# Tuning an antibody against a PadR family regulator

The target is a PadR family transcriptional regulator from Desulfurococcus: MQLDEHEVARTRLLTAPSRMLVLMHLGARRKVDFIRAGLGAGTIYYNLILLEKAGLVRKSGNEYRLTSKGRKLAEALYGFLLKAKEILGDTTLQE

The starting antibody Fv, numbered sequentially along each chain, is: VH: QVQLVQSGAEVKKPGASVKVSCKASGYTLISSYINWVRQAPGQGLEWMGEIYPLPGQAYYDEKFQGRVTMTRDTSISTAYMELSRLRSDDTAVYYCARRMTLSLGSDEYWGQGTTVTVSS VL: DIQMTQSPSFLSASVGDRVTITCRASQSVQSWLAWYQQKPEKAPKRLIYKASNLESGVPSRFSGSGSGTEFTLTISSLQPEDFATYYCQQSLDDPHTFGQGTKLEIK

Every structure and binding effect described here is predicted, and none has been measured.

## The CDR3 loops

Does the antibody bind more tightly with heavy L104G and light S91E? Yes, the prediction is tighter binding, so both swaps carry forward. Heavy position 104, in CDR-H3, makes no lasting target contact as leucine or glycine. Light position 91, in CDR-L3, keeps its backbone hydrogen bonds to target S68 and K72.

The contacts change elsewhere. Heavy Y33 replaces heavy T101 in hydrogen bonding to target E75, heavy Y52 replaces heavy Y33 against target R71, and the heavy A58 backbone bonds to target R65, while heavy L102 leaves target A76. Neither swap can take the credit alone.

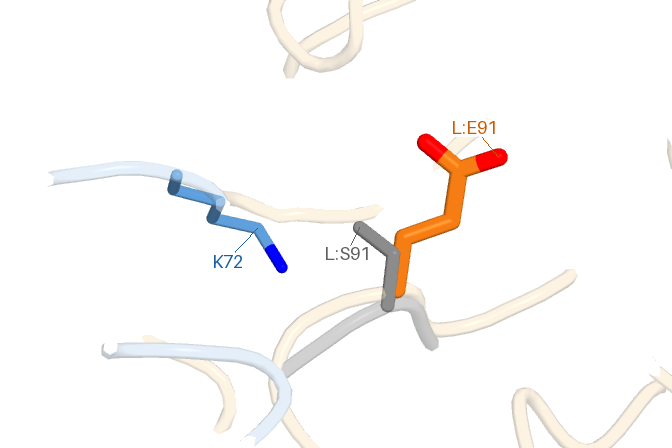
Light S91E beside target K72, with the old side chain gray, the new one orange and the target residue blue. Only one of the repeated predictions is pictured each time, with dashes for its possible hydrogen bonds; the text counts only contacts that most of the models share.

Would you agree that light D94W makes a better binder than the best design so far? The prediction disagrees: it is far worse. This CDR-L3 aspartate forms a salt bridge with target R71, and with tryptophan the antibody cannot be placed reliably. Losing the charge pair is a likely cause, and the added bulk may contribute.

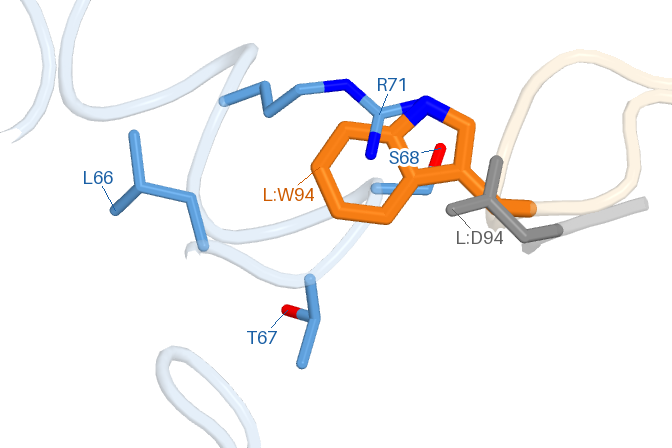
Light D94W laid onto the earlier pose, with target L66, T67, S68 and R71.

Does pairing heavy L102I with light E91G favor binding or disfavor it? It disfavors predicted binding. Heavy L102, in CDR-H3, rests against target R71, K72 and E75, and its backbone hydrogen bonds to that glutamate. Isoleucine touches only target K72 and A76, while light G91 preserves the existing backbone bonds. Isoleucine's branching near the backbone may fit less well, though this step cannot separate the swaps.

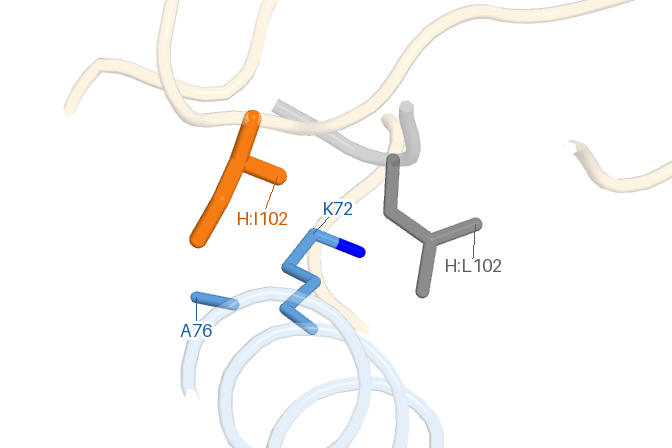
Heavy L102I near target K72 and A76, with the old binder laid onto the new pose.

## CDR-H2 and the patch around target K72

Does heavy Q57K, in CDR-H2, tighten binding? No, it is predicted to loosen it greatly. The glutamine hydrogen bonds to the backbone of target H25, whereas the lysine variant has no convincing docked arrangement. A positive charge may be unwelcome near target R29 and R65.

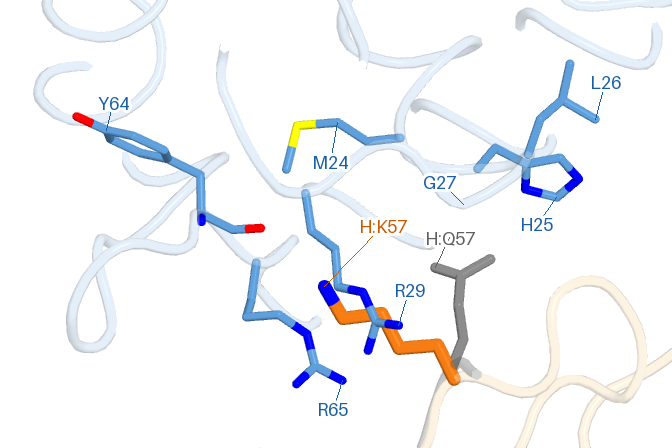
Heavy Q57K laid onto the earlier pose, among target residues including H25, R29 and R65.

Is light W32Q a better binder than the best design so far? No, it is computed to be far worse. This CDR-L1 tryptophan lies against target K72, and without it the binding geometry becomes uncertain. Its broad ring probably supports the lysine's hydrocarbon stem in a way a small polar amide cannot.

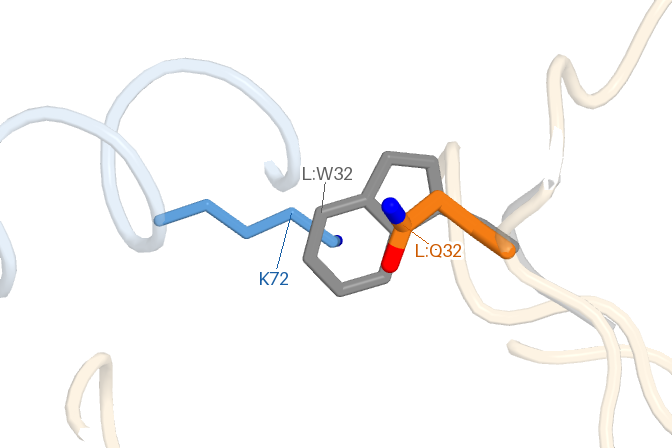
Light W32Q laid onto the earlier pose, beside target K72.

Does heavy L102F help binding or hurt it? It hurts predicted binding. Phenylalanine still touches target E75, but loses leucine's backbone bond to it and the packing against target R71 and K72. New contacts, including heavy L54 against target Q2, do not compensate. A rigid ring seems to fit this helix less well than leucine.

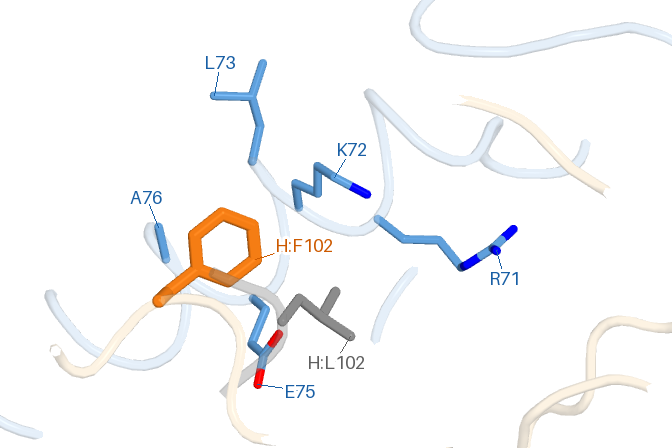
Heavy L102F near target R71, K72, E75 and A76, with the old binder laid onto the new pose.

Does the light W32D variant hold the target more tightly? No, far less tightly, according to the prediction. Packing against target K72 gives way to a salt bridge with target K69, and the antibody sits differently. With glutamine also faring badly, this position appears to need the ring's surface more than a complementary charge.

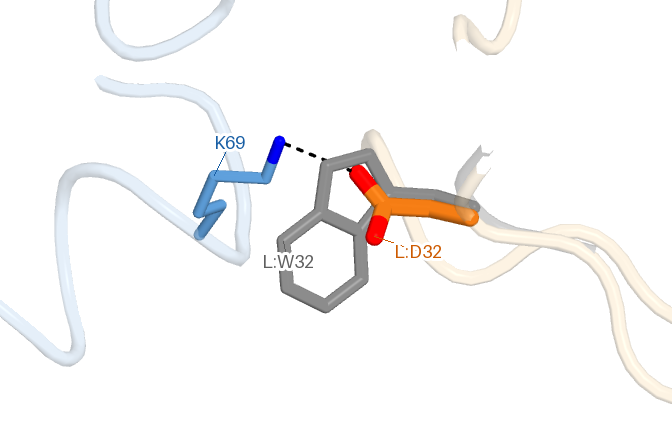
Light W32D beside target K69, with the old binder laid onto the new pose.

Would you call heavy A58W an improvement? Its predicted binding is about equal, so alanine stays. This CDR-H2 position trades a backbone hydrogen bond to target R65 for packing against it. Heavy G56 and Q57 gain hydrogen bonds, while heavy Y59 leaves target R71. The gains and losses may simply cancel.

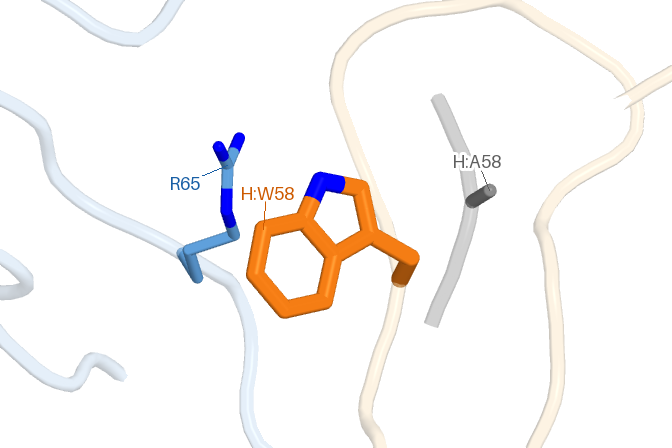
Heavy A58W beside target R65.

## CDR-H1 and CDR-L3

Does heavy L29F favor binding or disfavor it? It strongly favors predicted binding and joins the best design so far. Neither side chain at this CDR-H1 position touches the target consistently. Heavy Y33 returns to target R71 and loses its hydrogen bond to target E75, while heavy Y52 and L102 leave that arginine. These shifts do not explain so large a gain. The ring might help shape the loop from within.

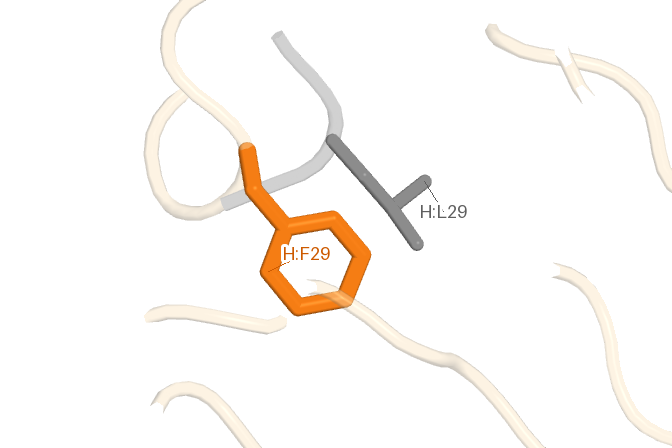
Heavy L29F, with no target residue close enough to draw.

Do light D93S and D94E together give tighter binding? No, it is predicted to be far weaker, with no dependable pose. Light D93 only grazes target S68 and K69, while light D94 makes the salt bridge to target R71. Glutamate keeps the charge but adds a carbon, so reach may matter, although the serine could also be responsible.

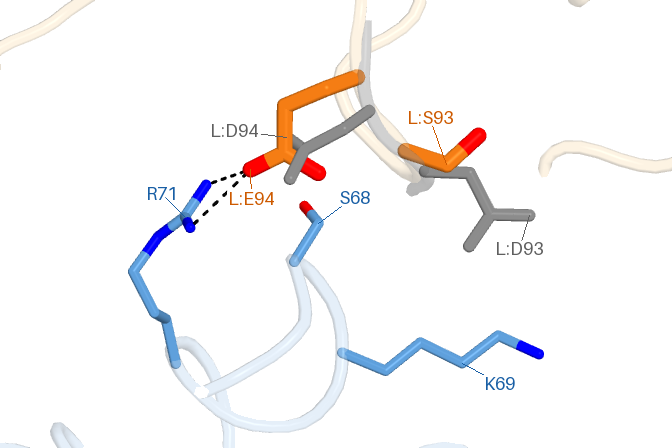
Light D93S and D94E with target S68, K69 and R71.

Does heavy I30H make a better binder? No, a much worse one in the prediction. Both isoleucine and histidine merely brush target Q2 from CDR-H1. Nearby, heavy Y52 loses a hydrogen bond to target H25 and replaces heavy Y33 against target R71. The cost may therefore be indirect, passed through neighboring residues.

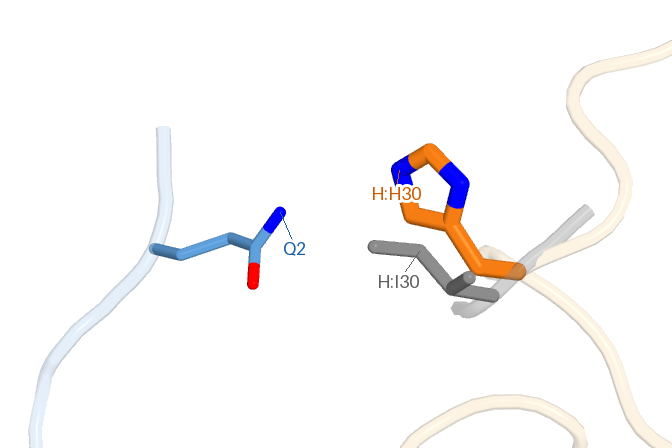
Heavy I30H beside target Q2.

## The target's charged side chains

Do heavy Q57G and R99K work for binding or against it? Strongly against predicted binding. Heavy Q57 now hydrogen bonds to target R29 and lies against both it and target R65, while glycine hardly reaches R29. In CDR-H3, heavy R99 forms a salt bridge with target E75 that lysine does not maintain, despite having the same charge. Heavy L102 also leaves target K72. Either swap could account for the drop.

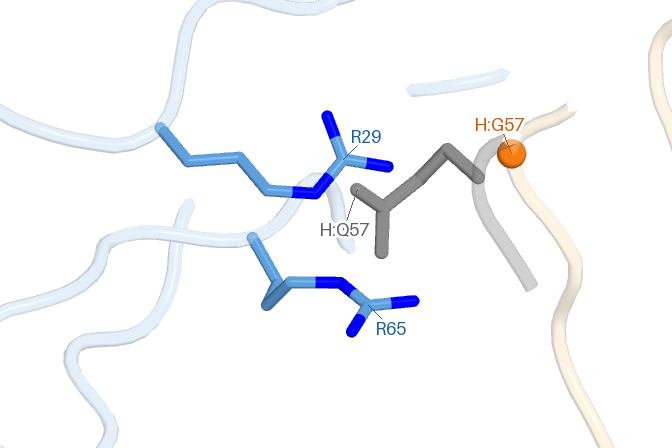
Heavy Q57G with target R29 and R65.

Does light E91Q bind more tightly than the best design so far? No, it is expected to bind about as tightly, so glutamate stays. The backbone bond to target K72 survives, and the one to target S68 goes. Because this position works through its main chain, its charge probably matters little.

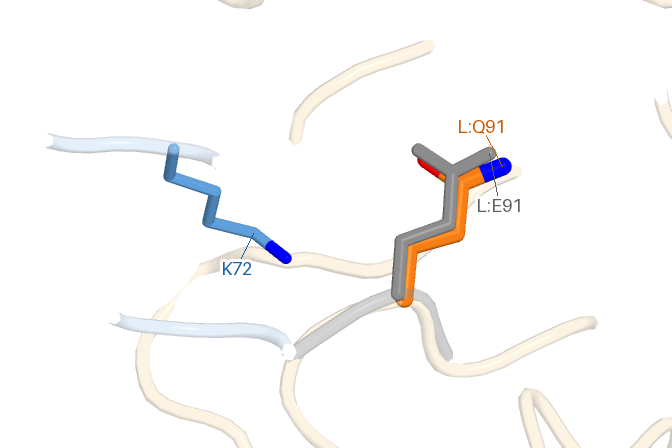
Light E91Q beside target K72.

Would you expect a better binder from heavy L102E with light D94Q? The prediction is a far worse one, with no trustworthy placement. The first swap puts a charge where leucine meets target K72 and A76, and the second neutralizes a salt-bridge partner of target R71. Both are plausible costs, and their shares are unknown.

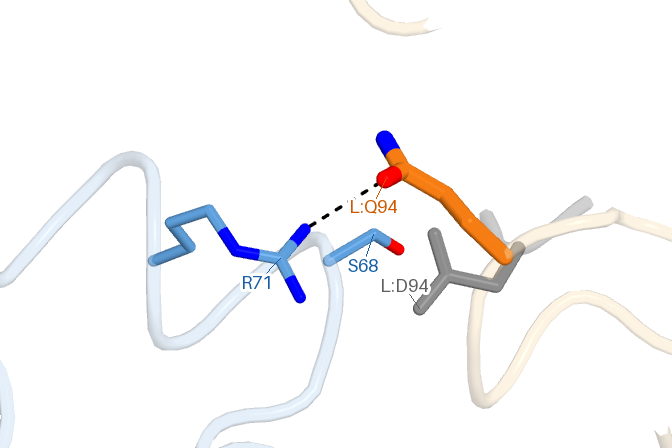
Light D94Q with target S68 and R71.

Does combining heavy Y33H and light D94H help or hinder? It greatly hinders predicted binding and leaves the pose unresolved. Both original residues engage target R71, the CDR-H1 tyrosine by packing and the aspartate by charge. Histidine is smaller than tyrosine and lacks aspartate's negative charge, so it may fill neither role.

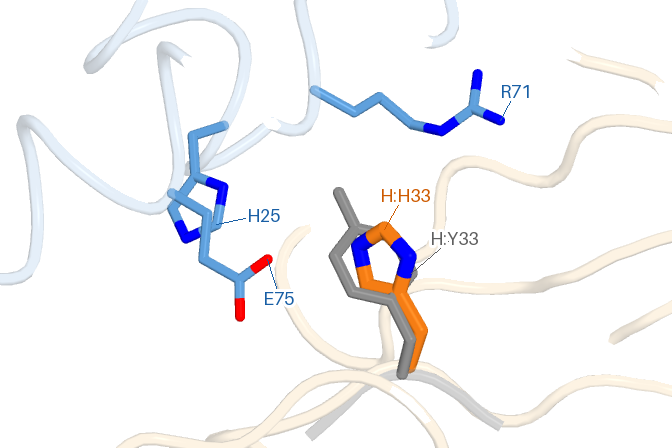
Heavy Y33H laid onto the earlier pose, with target H25, R71 and E75.

Is binding tighter when heavy Q57G comes with heavy R99T? No, it is computed to be far weaker, and no clear binding mode emerges. Glycine removes the side chain that meets target R29 and R65, while short, neutral threonine cannot form a salt bridge with target E75. Again, the two effects cannot be separated.

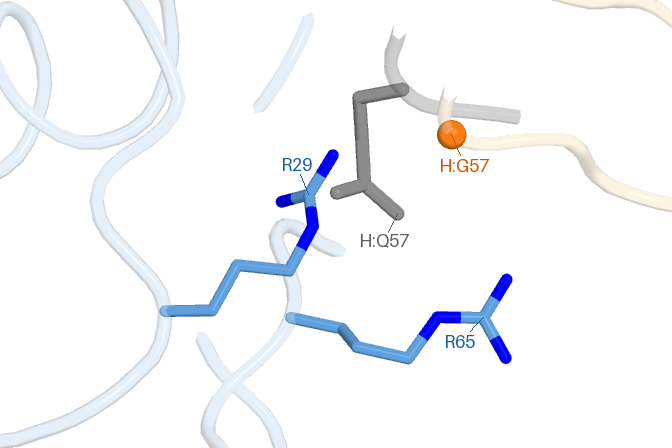
Heavy Q57G beside target R29 and R65.

Does light D94I on its own improve on the best design so far? No, predicted binding is far worse, and the antibody's placement is uncertain. Isoleucine offers target R71 no charge to pair with. Since it is much smaller than tryptophan, the lost salt bridge looks a likelier shared explanation than bulk.

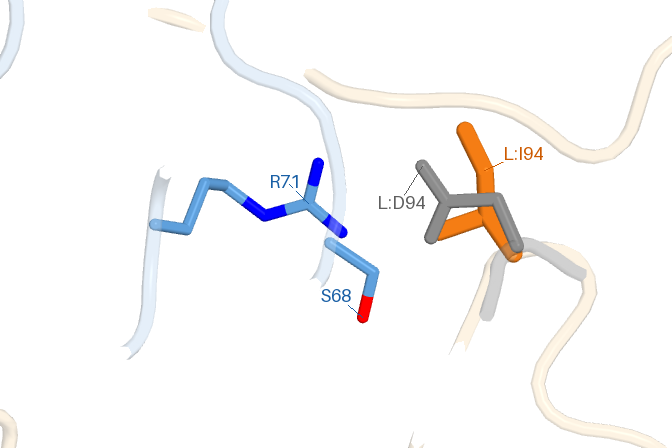
Light D94I laid onto the earlier pose, with target S68 and R71.

## CDR-H2 beside target H25

Does heavy Y52N favor binding or disfavor it? It favors predicted binding, and the swap is kept. Tyrosine leans on target H25 and hydrogen bonds to it. Asparagine gives up the packing but bonds to both that histidine's side chain and its backbone. Heavy I30 also settles against target Q2, and heavy L54 against target L26, suggesting that the smaller residue lets these loops approach more closely.

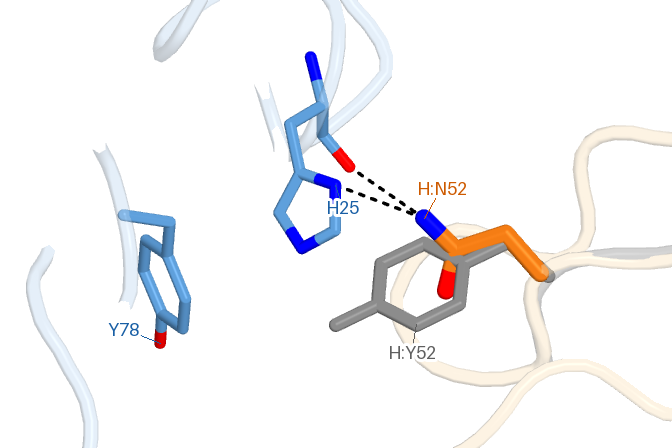
Heavy Y52N with target H25 and Y78.

## What this target wants from a binder

The best design overall carries heavy L29F, Y52N and L104G with light S91E, and is predicted to bind far better than the start.

Its sequence is: VH: QVQLVQSGAEVKKPGASVKVSCKASGYTFISSYINWVRQAPGQGLEWMGEINPLPGQAYYDEKFQGRVTMTRDTSISTAYMELSRLRSDDTAVYYCARRMTLSGGSDEYWGQGTTVTVSS VL: DIQMTQSPSFLSASVGDRVTITCRASQSVQSWLAWYQQKPEKAPKRLIYKASNLESGVPSRFSGSGSGTEFTLTISSLQPEDFATYYCQQELDDPHTFGQGTKLEIK

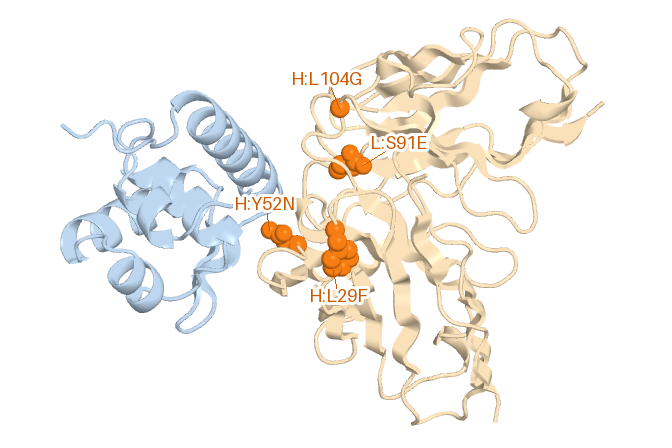
The whole final complex, with the target pale blue, the binder pale orange and side chains that differ from the start as orange spheres.

The predictions favor surrounding target R71 with acids and aromatic rings: heavy E50 and light D94 supply salt bridges, and heavy Y33 and Y59 supply packing. Every variant that replaces light D94, alone or with another swap, has far worse predicted binding. Along the same helix, the predictions prefer tryptophan at light 32 against target K72 and leucine at heavy 102 near target A76. Hydrogen bonds complete this patch, from heavy T101 to target E75 and from the light E91 and L92 backbones to target K72 and S68.

Around target H25 and L26, they favor a small amide at heavy 52, beside the nonpolar heavy L54 and P55, with glutamine at heavy 57 facing target R29 and R65. Residues with little direct contact matter too, with phenylalanine preferred at heavy 29 and isoleucine at heavy 30.

The predictions argue against small polar replacements for light W32, lysine at heavy 57, histidine at heavy 30 and phenylalanine at heavy 102. Heavy R99 is also safer left alone, although it changes only alongside heavy Q57G in these steps.